# Reading a minibinder interface on a Paenibacillus histidine phosphatase

The starting design was a 71-residue minibinder with four helices, modelled against a histidine phosphatase family protein from Paenibacillus, possibly a single domain of it. Every structure and binding effect described here was predicted by computation, not measured.

Target sequence: MRSIGLVRHFRVVVRRPKRAWLTAEQFNAWMDLYDYADIEPADFDPNGQEWDECISSDLPRAAATAGGIFSGTVRYTDKLREIKFAAVNLPGVRLHYNLWLLLGRLAWYFGHRSQPEGRQATEHRAREVADLLQTEYSAANVLTVTHGAFMQVLVKELRTRGYKGSRILHPRNGKLYLFQFEGD

Starting design: QLARFFSESDRRRARRVAEYLDDDSIALLRSLSPEGREAFAAAVLEAYSSQGADSSELRAILAYLMGEDDQ

Computed backbone of the complex, before any changes:
Amino acid sequence: MRSIGLVRHFRVVVRRPKRAWLTAEQFNAWMDLYDYADIEPADFDPNGQEWDECISSDLPRAAATAGGIFSGTVRYTDKLREIKFAAVNLPGVRLHYNLWLLLGRLAWYFGHRSQPEGRQATEHRAREVADLLQTEYSAANVLTVTHGAFMQVLVKELRTRGYKGSRILHPRNGKLYLFQFEGD
Amino acid sequence: QLARFFSESDRRRARRVAEYLDDDSIALLRSLSPEGREAFAAAVLEAYSSQGADSSELRAILAYLMGEDDQ
């Protein structure tokens, strides 16, 4: 039986603004700051299991997490990156940070032109990752280090393929989520 | 205004969309005044109308997110 272990990167040191009402430009600037932030290393619980391989998003926060939790060589791919995000263009509008997030995720779901990557593209990317895991990593227990929103899409794809594992709405940073193919 | 009759299919889609959204973001949206929620919904509907999208599904989603989709 081969296991896929999904891990959302450790928490980044830059906090979300709690009371900041931002223009679209200010929000995008904050998102860029988040992308370059260091992580807060934490303890990792491997669930009493040895992990043979590790594949990770190449974004710094994921790469740093993978290096902290896996002692072997980590393989990187941009196919495990977080869903790209941009504020919906509403000229002159200020919204609370959380409303920009909500609006952008709606825009992603509907494939709105404001987003560099829409839902269909993300679902395709998740299928490519699942194919990779089932072909090049089929003989391994593999740690897969990725991001919160992309993990939700990848989990749905793995479950569609017959993997057993938790339904994950809001993945916790640094937590291991185990998926195993029942037919093996 | 958003509280119109919606199909069960529309409501199922709205629940699925909400799963991709952060709970804190939904809570903030629901904490706005009725006027604030209506202004936000109008801005969203206007922004998306330029893509020729049918607004029925988007209205159902907005109603659900704002807690205004009761039967």

The binder lay along a largely hydrophobic target helix running from N98 to F110. Binder helix 1 met target R105, W108, Y109 and K156, while helix 2 covered H96, N98, L99 and L102. Helix 3 reached target L102, L103, A107, F110 and H112, and helix 4 touched L106 and F110. Each trial made replacements in the incumbent, the leading design at that point, and was compared with it.

## Trial 1: E57R and L62F

In binder helix 4, E57 rested against target F110 and L62 grazed target L106. Replacing both was predicted to be very damaging. R57 held no lasting contact, and although F62 lay against L106, binder L65 lost its contact there. The larger ring may have crowded the helix, but the two effects were not separated.

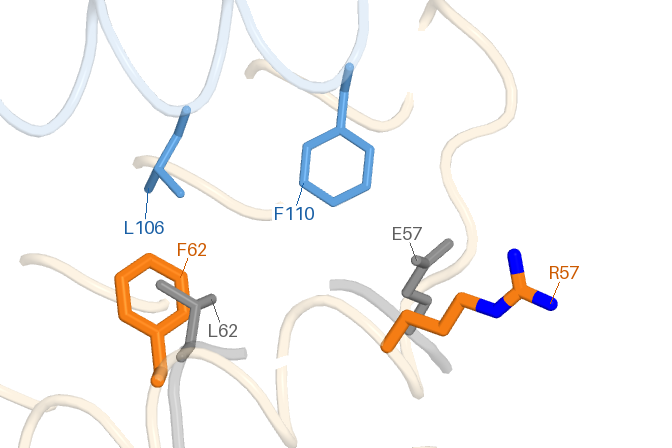
E57R and L62F near target L106 and F110, with old side chains in gray, new ones in orange and target residues in blue. Only one of the repeated predictions is pictured each time, with dashes for its possible hydrogen bonds; the discussion ignores those that don't recur across predictions.

## Trial 2: Q51W

Binder Q51, in the loop after helix 3, touched target H112 and hydrogen-bonded to the backbone of target R113. The tryptophan variant scored level with the incumbent and was not kept. W51 still met H112 but lacked the hydrogen bond, suggesting that this bond was dispensable.

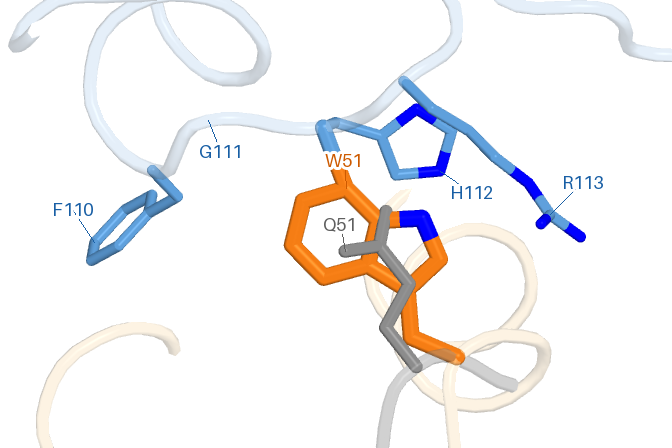
Q51W with target F110, G111, H112 and R113.

## Trial 3: I26M and F40L

Binder I26 in helix 2 brushed target L102, and F40 in helix 3 sat against the same leucine. With both replaced, the design was far less likely to bind, by the model. It could not be placed reliably on the target, so contacts offer no explanation. Losing the aromatic ring or disturbing the binder's own core could have been responsible.

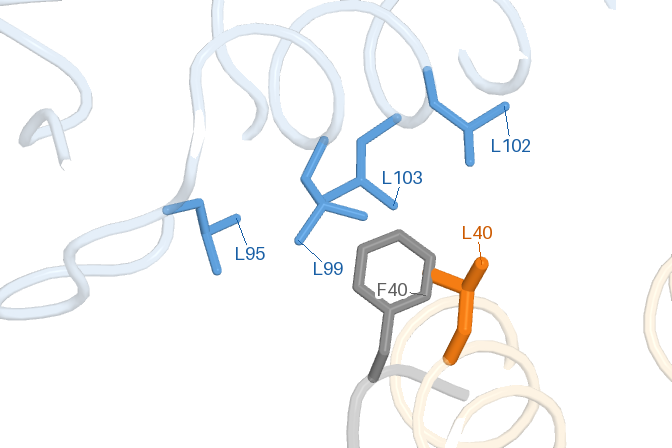
F40L with target L95, L99, L102 and L103.

## Trial 4: D23E

In helix 2, binder D23 lay against target H170 and hydrogen-bonded to it. Lengthening the acid was predicted to be harmless, though no improvement. E23 only skimmed H170, so the bond probably contributed little.

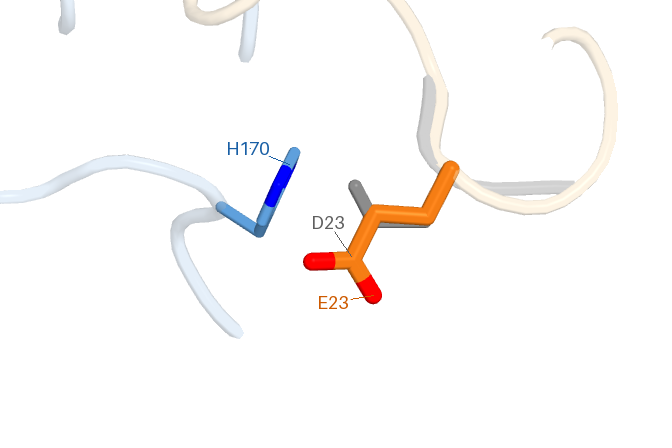
D23E beside target H170.

## Trial 5: Y48F

Binder Y48 in helix 3 touched target A107, F110 and H112 and hydrogen-bonded to the A107 backbone. Removing its hydroxyl was predicted to be advantageous, and this design became the incumbent. F48 gave up the bond but kept those neighbours and added target L103 and L106. Elsewhere, binder D23 lost its bond to target H170. A hydroxyl is costly to strip of water, and the plain ring probably settled more easily among the leucines.

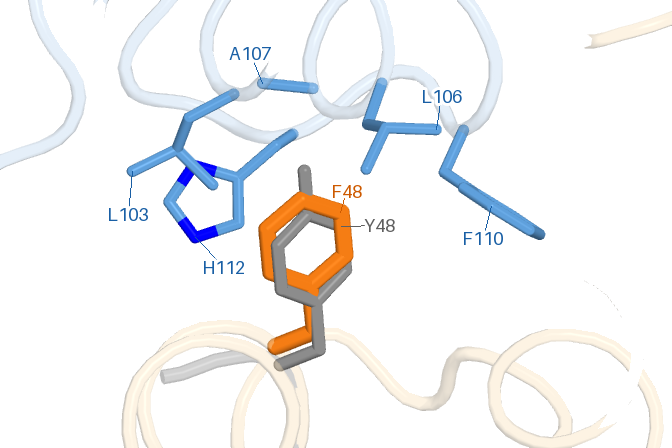
Y48F with target L103, L106, A107, F110 and H112.

## Trial 6: D23G and A47H

Binder D23 now only grazed target H170, while A47 in helix 3 made a backbone hydrogen bond to target H112. The pair scored below the incumbent. G23 still brushed H170, and H47 kept the bond and reached target L90. However, binder F40 traded target L95 for L103, which binder V44 no longer touched. Histidine may have shifted helix 3, or flexible glycine may have loosened helix 2.

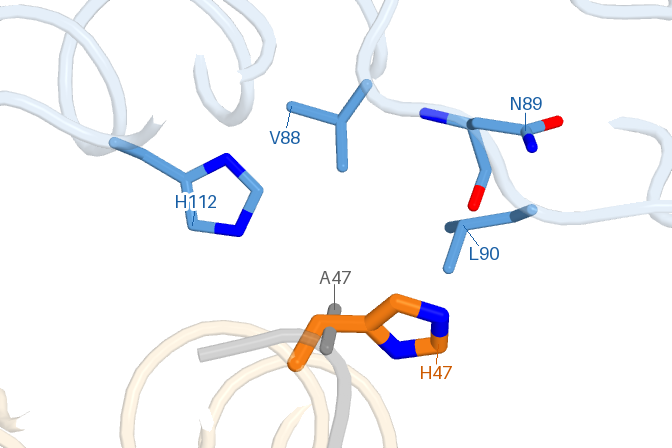
A47H with target V88, N89, L90 and H112.

## Trial 7: A39R

Binder A39 in helix 3 had no consistent partner on the target. Arginine was predicted to be tolerated, without any gain. It found no partner either, as would be expected if the position pointed away from the interface.

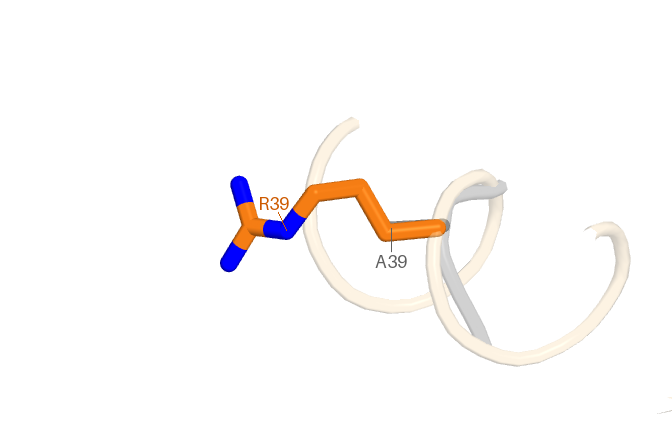
A39R, with no target residue near enough to be drawn.

## Trial 8: L21I and A53V

Binder L21, in the loop after helix 1, touched target L102 and R105, whereas A53, in the loop before helix 4, made no lasting contact. Together the replacements were predicted to be helpful, and both joined F48 in the new incumbent.

I21 added target L106, and V53 reached target F110. Binder S25 gained a further hydrogen bond to target N98, which binder L28 now touched too, while binder L58 and L65 lost their contacts with F110 and L106, respectively. The branched side chains may have fitted the hydrophobic helix more closely, although neither can be credited alone.

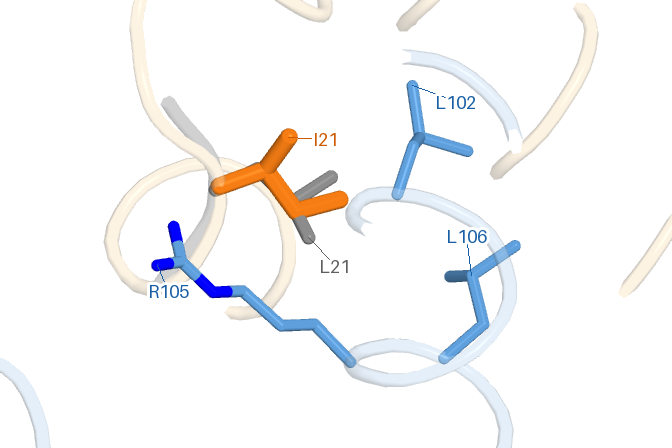
L21I with target L102, R105 and L106.

## Trial 9: Q51A

Binder Q51 lay against target H112 and R113, still bonded to the R113 backbone. Trimming it to alanine left the predicted binding about the same, and the incumbent stayed. A51 retained only a glancing contact with H112. With small and large residues both tolerated, this position seemed to carry little of the interface.

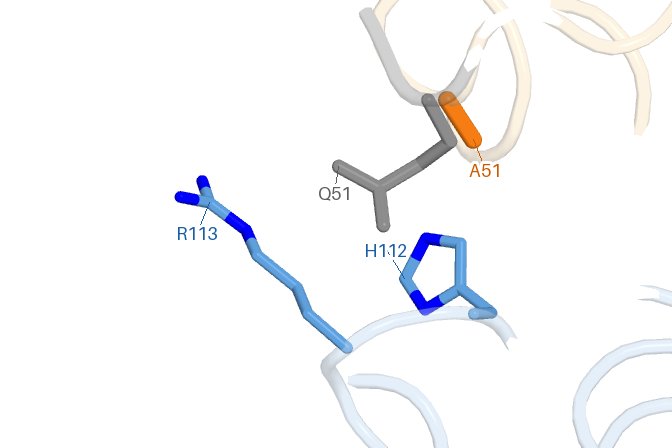
Q51A with target H112 and R113.

## Trial 10: F40R

In helix 3, the ring of binder F40 sat against target L95, L99 and L102. The arginine variant scored far below the incumbent. R40 merely brushed target W21, L95 and L99, and binder S25 and L28 lost a hydrogen bond and a contact, respectively, with target N98. Leucines offer nothing to offset a charge, so arginine probably both sacrificed hydrophobic packing and resisted burial.

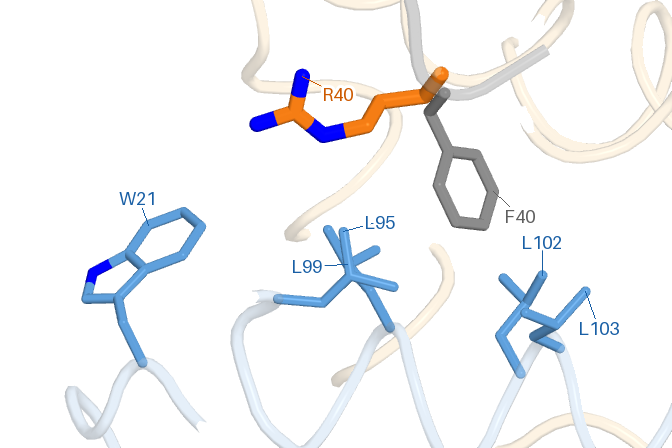
F40R with target W21, L95, L99, L102 and L103.

## Trial 11: L28M

Binder L28 in helix 2 touched target H96, N98 and L99. Methionine was predicted to be harmless but no better. It kept the same neighbours, binder L32 reached L99, and binder S25 lost a bond to N98. A flexible chain of similar size apparently served equally well.

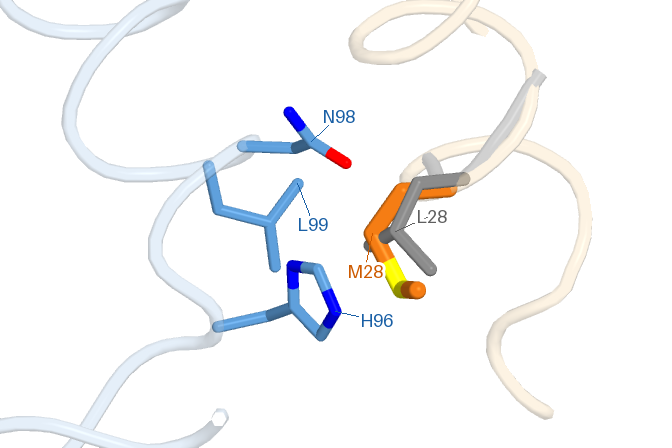
L28M with target H96, N98 and L99.

## Trial 12: D22P and L28E

Binder D22, in the loop before helix 2, skimmed target N98 and H170, while L28 covered target H96, N98 and L99. The variant scored about even with the incumbent and was set aside. P22 leaned on target L101 and R105, and E28 kept the leucine's neighbours while hydrogen-bonding to H96. Binder L32 again reached L99, and S25 again lost a bond to N98. Polar neighbours may explain how position 28 could accommodate a charge.

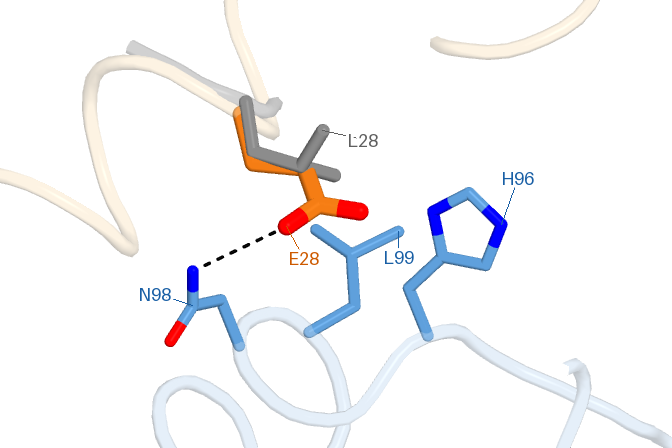
L28E with target H96, N98 and L99.

## Trial 13: L28E and V44A

Binder L28, beside target H96, N98 and L99, was replaced along with V44 of helix 3, which touched target L103. By the model, the design was about as likely to bind as the incumbent, which remained. E28 again bonded to H96, while A44 only grazed L103. Binder F48 lost target L103 and F110, and S25 lost a bond to N98. Meanwhile binder F40, A43 and L32 reached target L103, L90 and L99, respectively, which may have compensated.

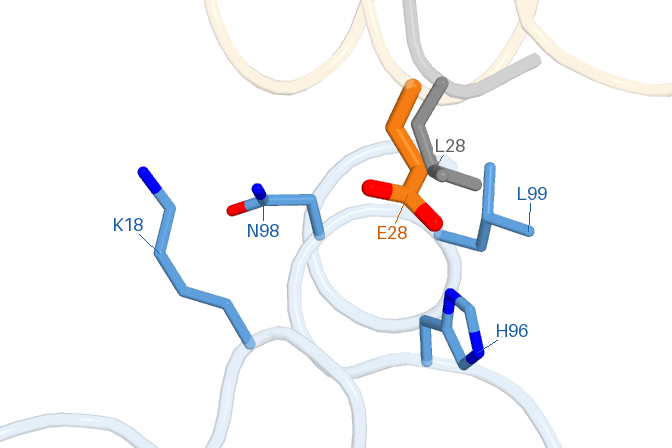
L28E with target K18, H96, N98 and L99.

## Trial 14: D23S

Binder D23 had just a fleeting contact with target H170. Serine was predicted to be tolerated, with no advantage. S23 had no lasting partner, and binder S25 lost a bond to target N98. An acid at position 23 therefore appeared unnecessary.

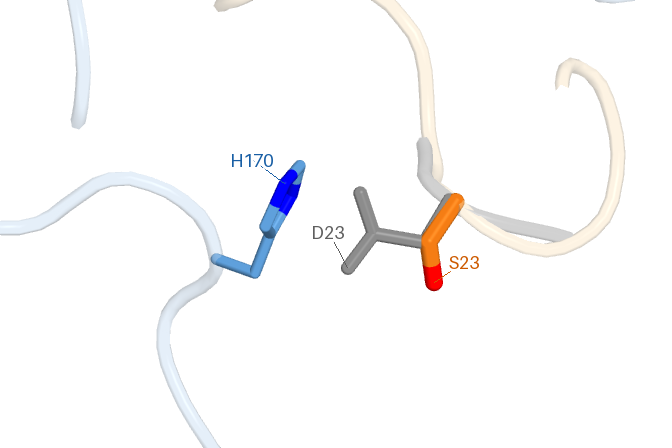
D23S beside target H170.

## Trial 15: E57Y and L65W

In helix 4, binder E57 rested against target F110, and L65 brushed target L102 and L106. Introducing both aromatics was predicted to be strongly harmful. Y57 kept F110 and W65 pressed against both leucines, while binder D23 and L58 gained contacts with target H170 and L106, respectively. However, binder F48 lost target L103, and S25 lost a bond to target N98. Extra bulk may have disturbed the fit, though the contacts hardly explain so large a drop.

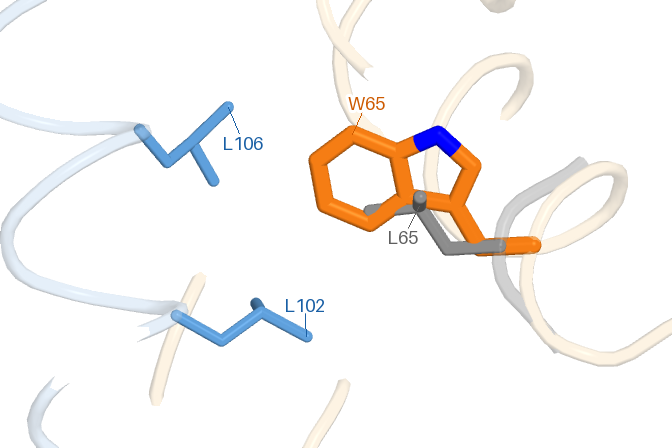
L65W with target L102 and L106.

## Trial 16: Q51V and E57K

Binder Q51 met target H112 and R113, and binder E57 met target F110. Changing both made no clear difference to the prediction, so neither was kept. V51 retained only H112, and K57 had no lasting contact. Since charge reversal at 57 was tolerated here, suspicion in trial 1 falls more on L62F, although the incumbent had since changed.

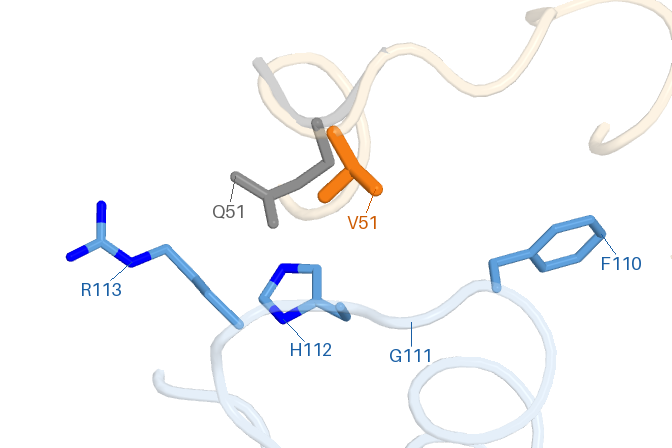
Q51V with target F110, G111, H112 and R113.

## Trial 17: D23E

Binder D23, still just brushing target H170, was again replaced with glutamate, now alongside I21, F48 and V53. The variant scored on a par with the incumbent and was not adopted. E23 did settle against H170 this time, further suggesting that this contact mattered little.

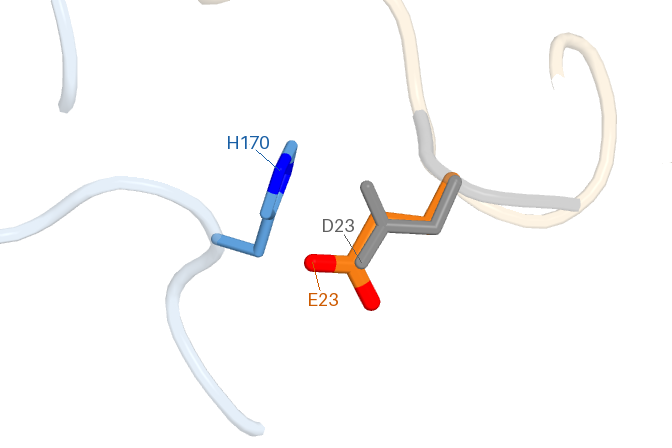
D23E next to target H170.

## Trial 18: Y20Q and L29N

Binder Y20 in helix 1 lay against target W108, Y109 and K156, with a hydrogen bond to K156 and a backbone hydrogen bond to target R105. Binder L29 in helix 2 touched target L99 and L102. The polar pair made the design much less likely to bind, by the model.

Q20 bonded to R105 and touched target Q152 but lost the tyrosine's other partners, and N29 kept only L102. Binder E19 lost its bond to Q152, and binder S25 and L28 loosened from target N98. New contacts from binder E57 to target Y109 and binder L58 to target F110 apparently did not compensate. Lost hydrophobic coverage is the likely cause, though it cannot be assigned to either replacement.

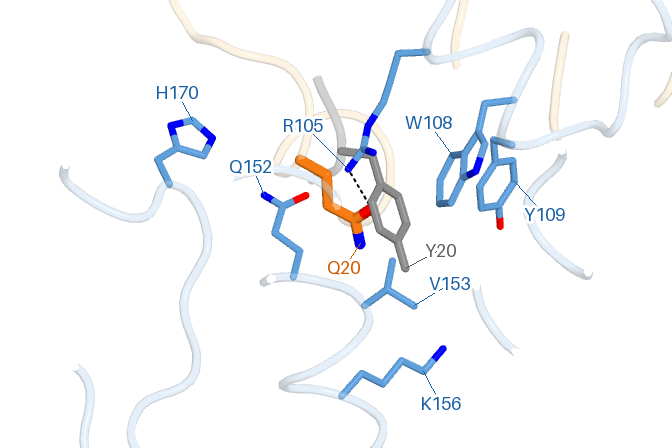
Y20Q with target R105, W108, Y109, Q152, V153, K156 and H170.

## The final design

The best design came from trial 8 and carried L21I, Y48F and A53V. It scored above the start, and its interface was predicted with confidence.

Final sequence: QLARFFSESDRRRARRVAEYIDDDSIALLRSLSPEGREAFAAAVLEAFSSQGVDSSELRAILAYLMGEDDQ

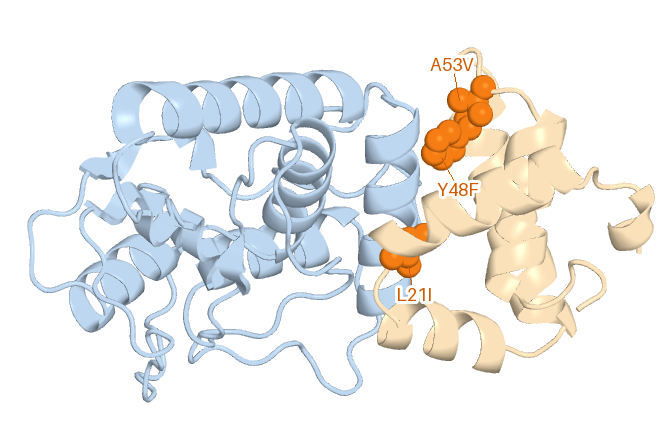
The whole final complex, with the target in pale blue, the binder in pale orange and side chains that differ from the start as orange spheres.

## What this target wants from a binder

The predictions favored close hydrophobic coverage of the target helix from L99 to F110. The clearest evidence came from single replacements in the binder: phenylalanine was preferred to tyrosine at 48, against target L103, L106, A107 and F110, and strongly preferred to arginine at 40, against target L95, L99 and L102. Paired replacements supported branched nonpolar residues at binder 21 and 53, and keeping aromatic Y20 beside target W108 and Y109 together with L29 on the target's leucines.

Binder positions 23, 28, 39 and 51 accepted varied side chains without predicted gain, and the hydrogen bonds from 23 and 51 appeared optional. The predictions argued against charge at 40 and, less certainly because the replacements came in pairs, against large aromatics at 62 or 65, glycine at 23 with histidine at 47, methionine at 26 with leucine at 40, and polar residues at 20 and 29.